# Recognition of a gamma-glutamylcyclotransferase family protein by a minibinder

The target is a gamma-glutamylcyclotransferase family protein from Erysipelotrichales. Its binding site combines helical surfaces bearing aromatic and aliphatic side chains with loops rich in charged residues.

Target sequence: MKLFVYGSLRRGLYNYELYLKGKSQFIGYGYVIGELYALKERAYPALLPGNSRILGEIYEVDEAVARAIDVLEEYVPGSSENEYEKIFTRILDEQGRLLDTLPVYWYHVEKPGNRELLDSIIQEHDFTAYCNANRK

Starting binder, 71 residues: MSPTERLKAELIAELRPLAGALSAAQRKHGLFSDEAERARRPFDPVVREMLEVGTPEDLMPAVRDHKDVMK

All structures and effects on binding described here are computed, so they are plausible estimates rather than measurements.

The binder has three helices, with a loop after the first and a tail after the third. Each variant is compared with the parent sequence, the best design up to that point. Residues belong to the binder unless assigned to the target.

## The helices and adjoining loops

Arg40Ile + Pro56Met is predicted to be deleterious. In the parent sequence, Arg40 of helix 2 rests against target Tyr14, and Pro56 of helix 3 against target Ala68 and Val71. The variant cannot be placed reliably on the target, so its contacts are unknown, and neither swap can be blamed alone.

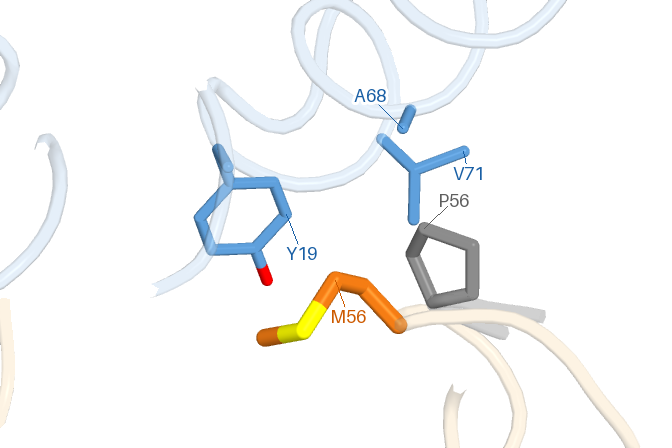
Pro56Met, overlaid on the parent sequence's pose near target Tyr19, Ala68 and Val71, with the old side chain gray, the new one orange and target residues blue. These views use one predicted model apiece and draw its polar contacts as dashes; the description keeps to bonds found in a majority of the models.

Leu31Ala + Met70Leu gives a large predicted gain and becomes the parent sequence. In the loop, Ala31 keeps leucine's contacts with target Arg42 and Ala43 but leaves target Glu41, against which Arg27 now packs. Phe32 gains target Ala43 and Phe127, while tail residue 70 retains its backbone hydrogen bond to target Asn15. A smaller residue 31 may let the loop settle closer, although the two swaps are not separated.

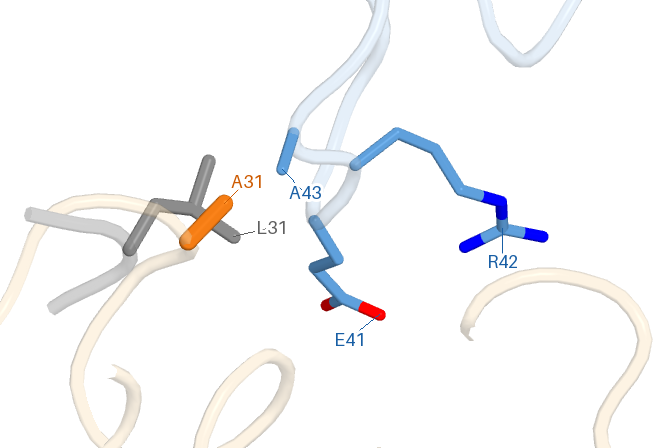
Leu31Ala beside target Glu41, Arg42 and Ala43.

Leu7Arg + Ile12Thr is expected to be a stronger binder, and both swaps are carried forward. These helix 1 positions become more polar, but neither touches the target consistently before or after. Asp34 gains contact with target Lys136, which does not clearly explain the result.

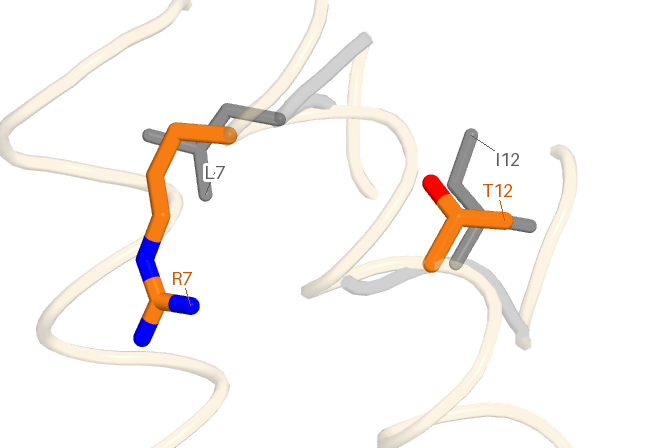
Leu7Arg + Ile12Thr, with no target residue close enough to draw.

Arg64Ala is predicted to be beneficial and is kept. Neither side chain at this tail position engages the target. Elsewhere, Met60 gains target Val71 and Leu72, and Asp68 gains target Tyr44, while Lys67 and Lys71 lose packing against target Glu74 and Glu73, respectively. The benefit may come indirectly, from a repositioned tail.

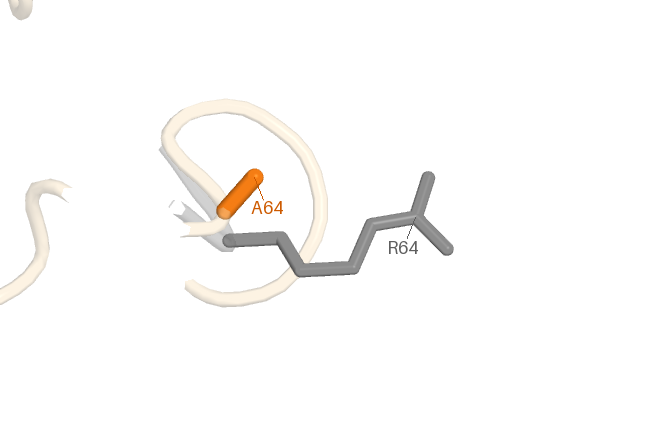
Arg64Ala, with no target residue within drawing range.

## The aromatic patches

Arg40Leu brings a large predicted loss. Leucine gives up arginine's contact with target Tyr14. Asp44 and Val47 also leave target Leu18, and Phe32 loses its backbone hydrogen bond to target Lys136. Arginine's long, polar-tipped side chain may help seat both helix 2 and the preceding loop.

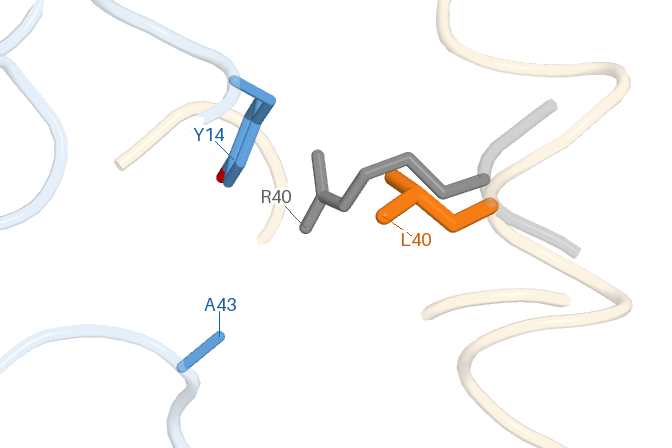
Arg40Leu near target Tyr14 and Ala43.

Phe32Ala + Asp34Ser is inferior by the score. Phe32 lies against target Ala43, Phe127, Tyr130, Cys131 and Asn134. Alanine keeps only the last of these and loses the backbone hydrogen bond to target Lys136, which residue 34 grazes in either form. Removing the ring from a largely nonpolar patch is the likelier cause, though it is not tested alone.

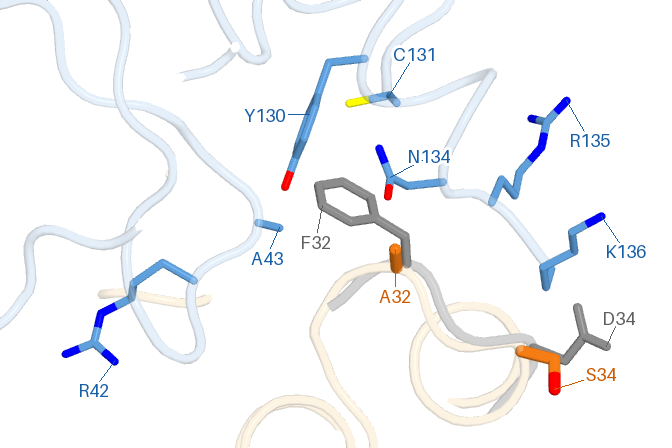
Phe32Ala + Asp34Ser among target Arg42, Ala43, Tyr130, Cys131, Asn134 and Lys136.

## The tail, and a position in helix 1

Asp68Gln + Leu70Tyr is expected to be a weaker binder. Gln68 still lies against target Arg42 and Tyr44 but cannot form aspartate's salt bridge to that arginine. Tyr70 keeps the backbone bond to target Asn15 and reaches target Leu72, which Met60 loses. Either the missing charge or the bulky ring could be responsible.

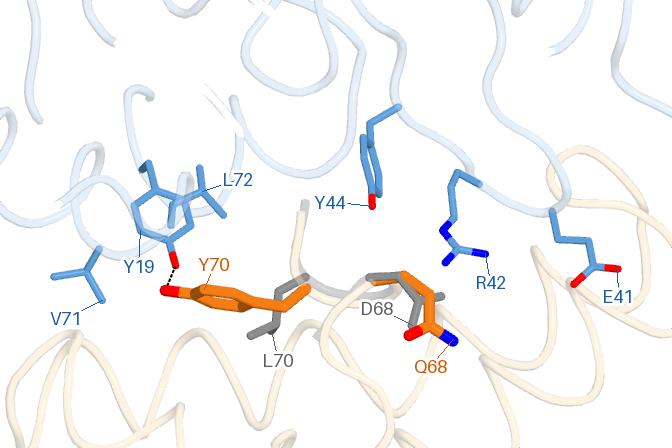
Asp68Gln + Leu70Tyr with target Tyr19, Arg42, Tyr44, Val71 and Leu72.

Ala13Val is predicted to be neutral, and the parent sequence stands. Neither residue makes a lasting target contact, and this helix 1 position apparently accommodates the extra bulk.

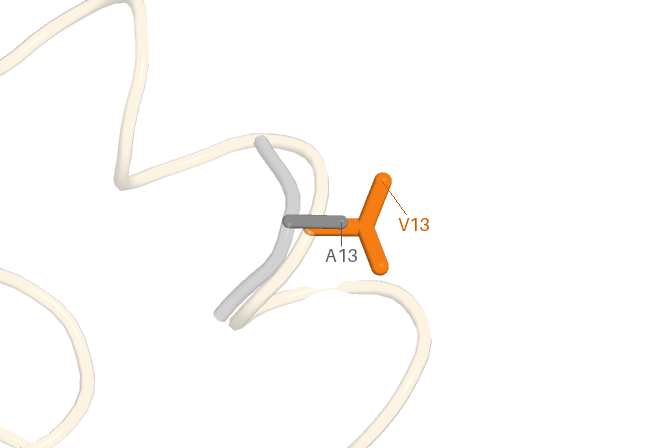
Ala13Val, with no target residue near enough to show.

Asp68Glu is predicted to be tolerated but is not adopted. The longer acid stays against target Arg42 and Tyr44 without the salt bridge. That bridge therefore seems dispensable, and its loss alone is unlikely to explain the Asp68Gln + Leu70Tyr result.

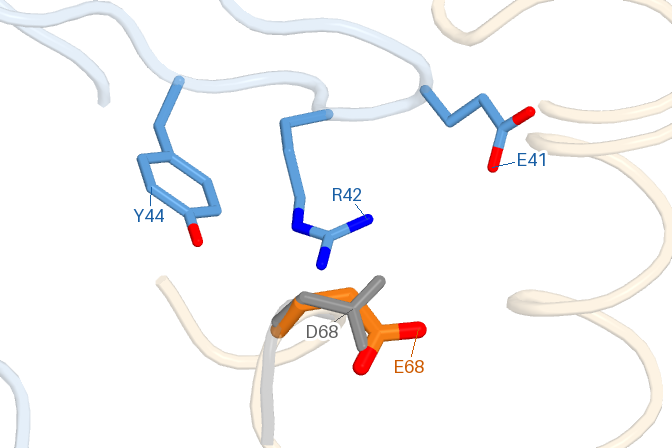
Asp68Glu beside target Glu41, Arg42 and Tyr44.

Leu70Glu is predicted to be severely damaging. Leu70 bonds through its backbone to target Asn15, whereas the variant has no dependable bound arrangement to examine. One possible reason is the cost of placing a carboxylate near nonpolar target Leu72.

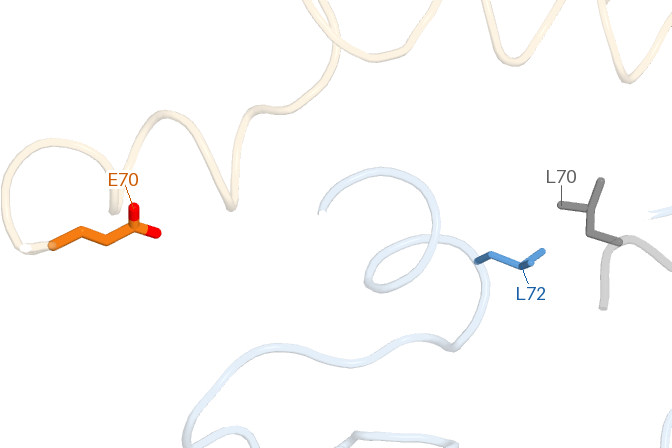
Leu70Glu, overlaid on the parent sequence's pose near target Leu72.

With Lys67Leu comes a predicted loss. Leucine touches target Glu74 but cannot replace lysine's salt bridge to it. Met60 also loses target Leu72, and Asp68 loses target Tyr44. This acidic spot appears to prefer a complementary charge to nonpolar contact.

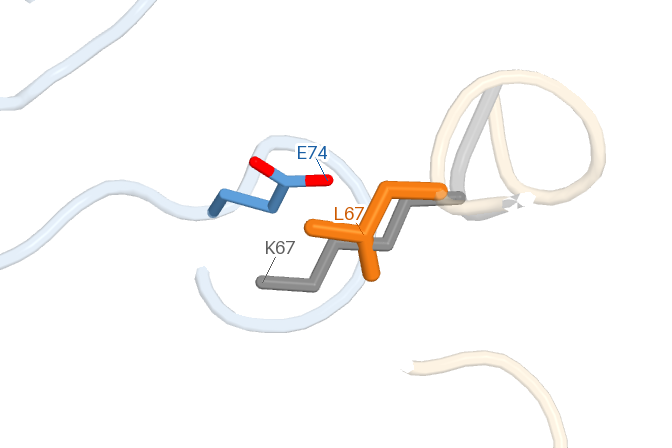
Lys67Leu beside target Glu74.

Lys71Phe, at the binder's C terminus, is predicted to be deleterious. Lysine packs against target Tyr44, Glu74 and Glu83, and its backbone bonds to target Ser8, Tyr14 and Asn15. Phenylalanine adds packing with target Leu72 and Glu73 but forfeits a salt bridge to target Glu74 and the bond to target Tyr14. The extra packing seemingly fails to repay those polar interactions.

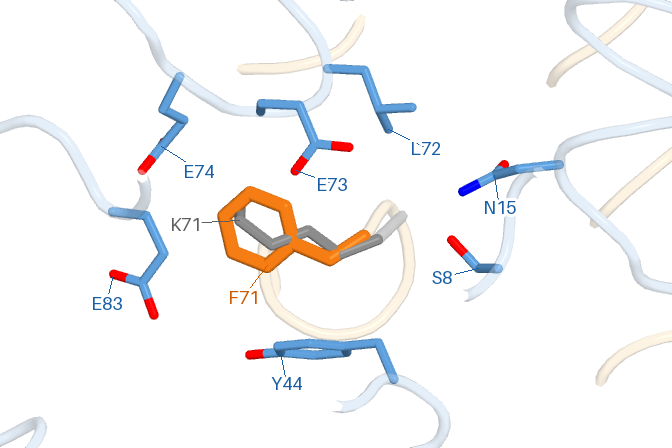
Lys71Phe among target Ser8, Asn15, Tyr44, Leu72, Glu73, Glu74 and Glu83.

## The helical faces and their rim

Pro56Tyr is expected to be a much weaker binder. Tyrosine keeps target Val71 but exchanges target Ala68 for target Tyr19, while Asp44 parts from target Leu18. Compact, rigid proline suits the start of a helix, and a large ring here may disturb how helix 3 sits.

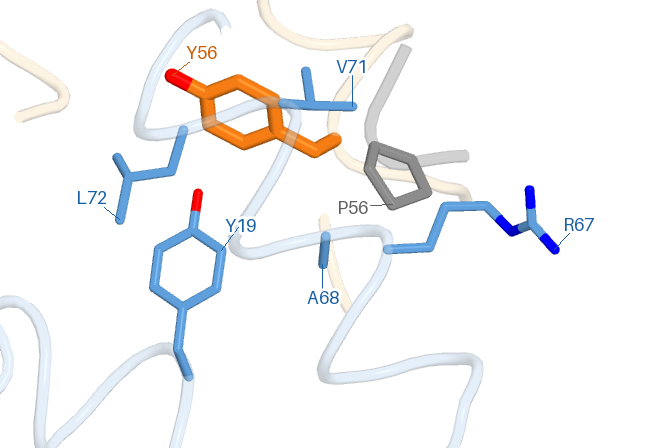
Pro56Tyr with target Tyr19, Arg67, Ala68, Val71 and Leu72.

Gln26His + Glu57Asp is about level by the score and is not retained. In helix 1, Gln26 brushes target Glu41, Arg42 and Ala43, and histidine skims only the glutamate and alanine. In helix 3, the shorter Asp57 loses a salt bridge to target Arg67 and scarcely reaches target Val71. Unless the swaps offset each other, these contacts seem to matter little.

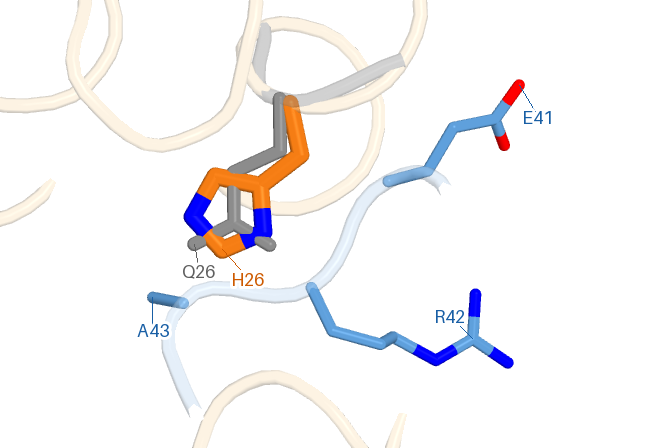
Gln26His near target Glu41, Arg42 and Ala43.

Pro56Leu produces a large predicted loss. Leucine keeps target Ala68 and Val71 and adds target Tyr19 and Leu72, yet Asp44 loses target Leu18 and Met60 loses target Leu72. As with tyrosine, added bulk or lost rigidity may unsettle the surrounding interface despite the new local contacts.

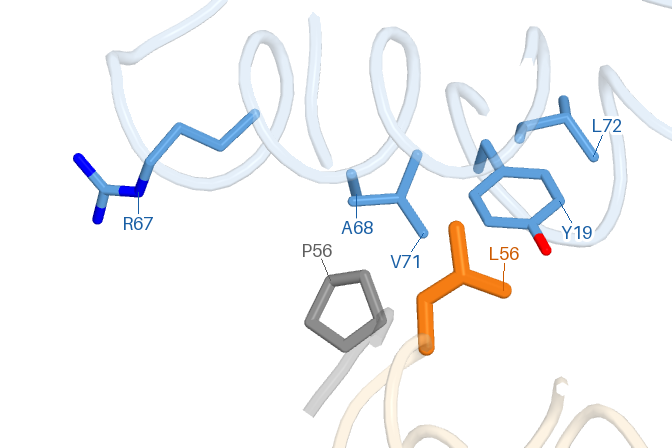
Pro56Leu with target Tyr19, Arg67, Ala68, Val71 and Leu72.

Pro61Ala is predicted to be advantageous and joins the parent sequence. Neither residue has a persistent target partner, so contacts do not explain the gain. Position 61 lies further into helix 3 than Pro56, and alanine may steady the helix by supplying the backbone NH that proline lacks.

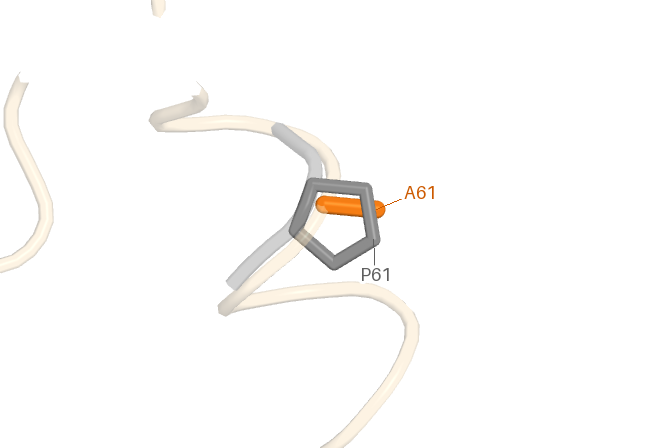
Pro61Ala, with no target residue close enough to appear.

Arg40Leu + Glu57Met is far inferior by the score. Both positions keep their partners, target Tyr14 and Val71, respectively. Asp44 shifts from target Leu18 to target Tyr14, and Leu51 gains target Leu18, while Met60 leaves target Val71 and Phe32 loses its bond to target Lys136. Arg40Leu is the likelier cause, given its predicted harm alone, which suggests that merely touching target Tyr14 does not replace arginine.

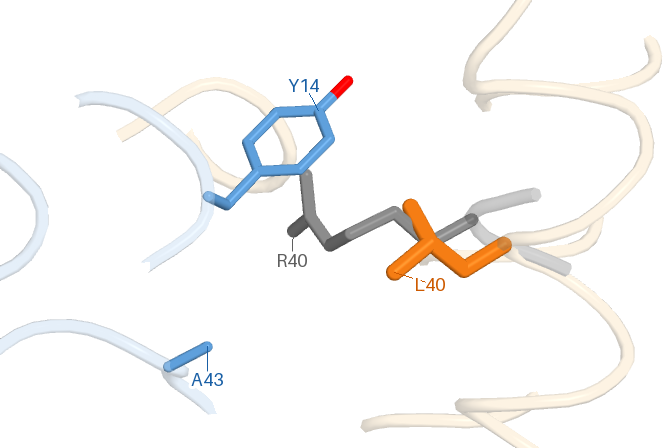
Arg40Leu beside target Tyr14 and Ala43.

## The interface as a whole

The best design carries Leu7Arg + Ile12Thr + Leu31Ala + Pro61Ala + Arg64Ala + Met70Leu. It is expected to be a much stronger binder than the start, and its interface is modelled with confidence.

Final sequence: MSPTERRKAELTAELRPLAGALSAAQRKHGAFSDEAERARRPFDPVVREMLEVGTPEDLMAAVADHKDVLK

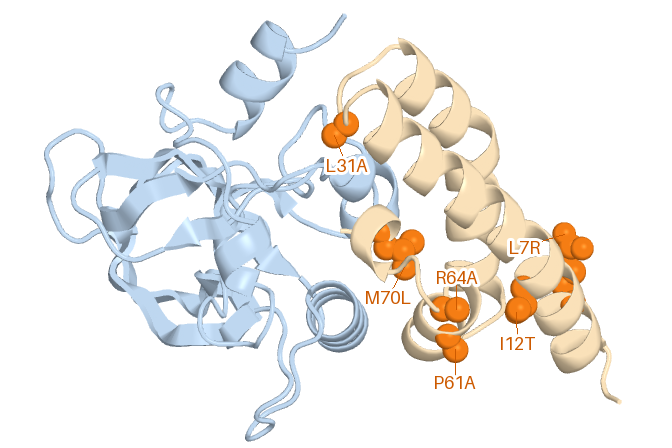
The final complex, with the target pale blue, the binder pale orange and side chains that differ from the start as orange spheres.

The predictions favor an aromatic Phe32 against target Phe127, Tyr130 and Cys131, arginine at 40 beside target Tyr14, and compact Pro56 against target Ala68 and Val71. In the tail, they favor lysines at 67 and 71 paired with target Glu74, and accept either acid at 68. Small Ala31 and aliphatic Leu70 are favored as a pair. Away from direct contact, alanine is preferred at 61 and 64, as is the polar combination of Arg7 and Thr12.

The same predictions argue against leucine at 40, bulky side chains at 56, an acid at 70, and hydrophobic replacements for the tail lysines, even where the new residue touches more of the target.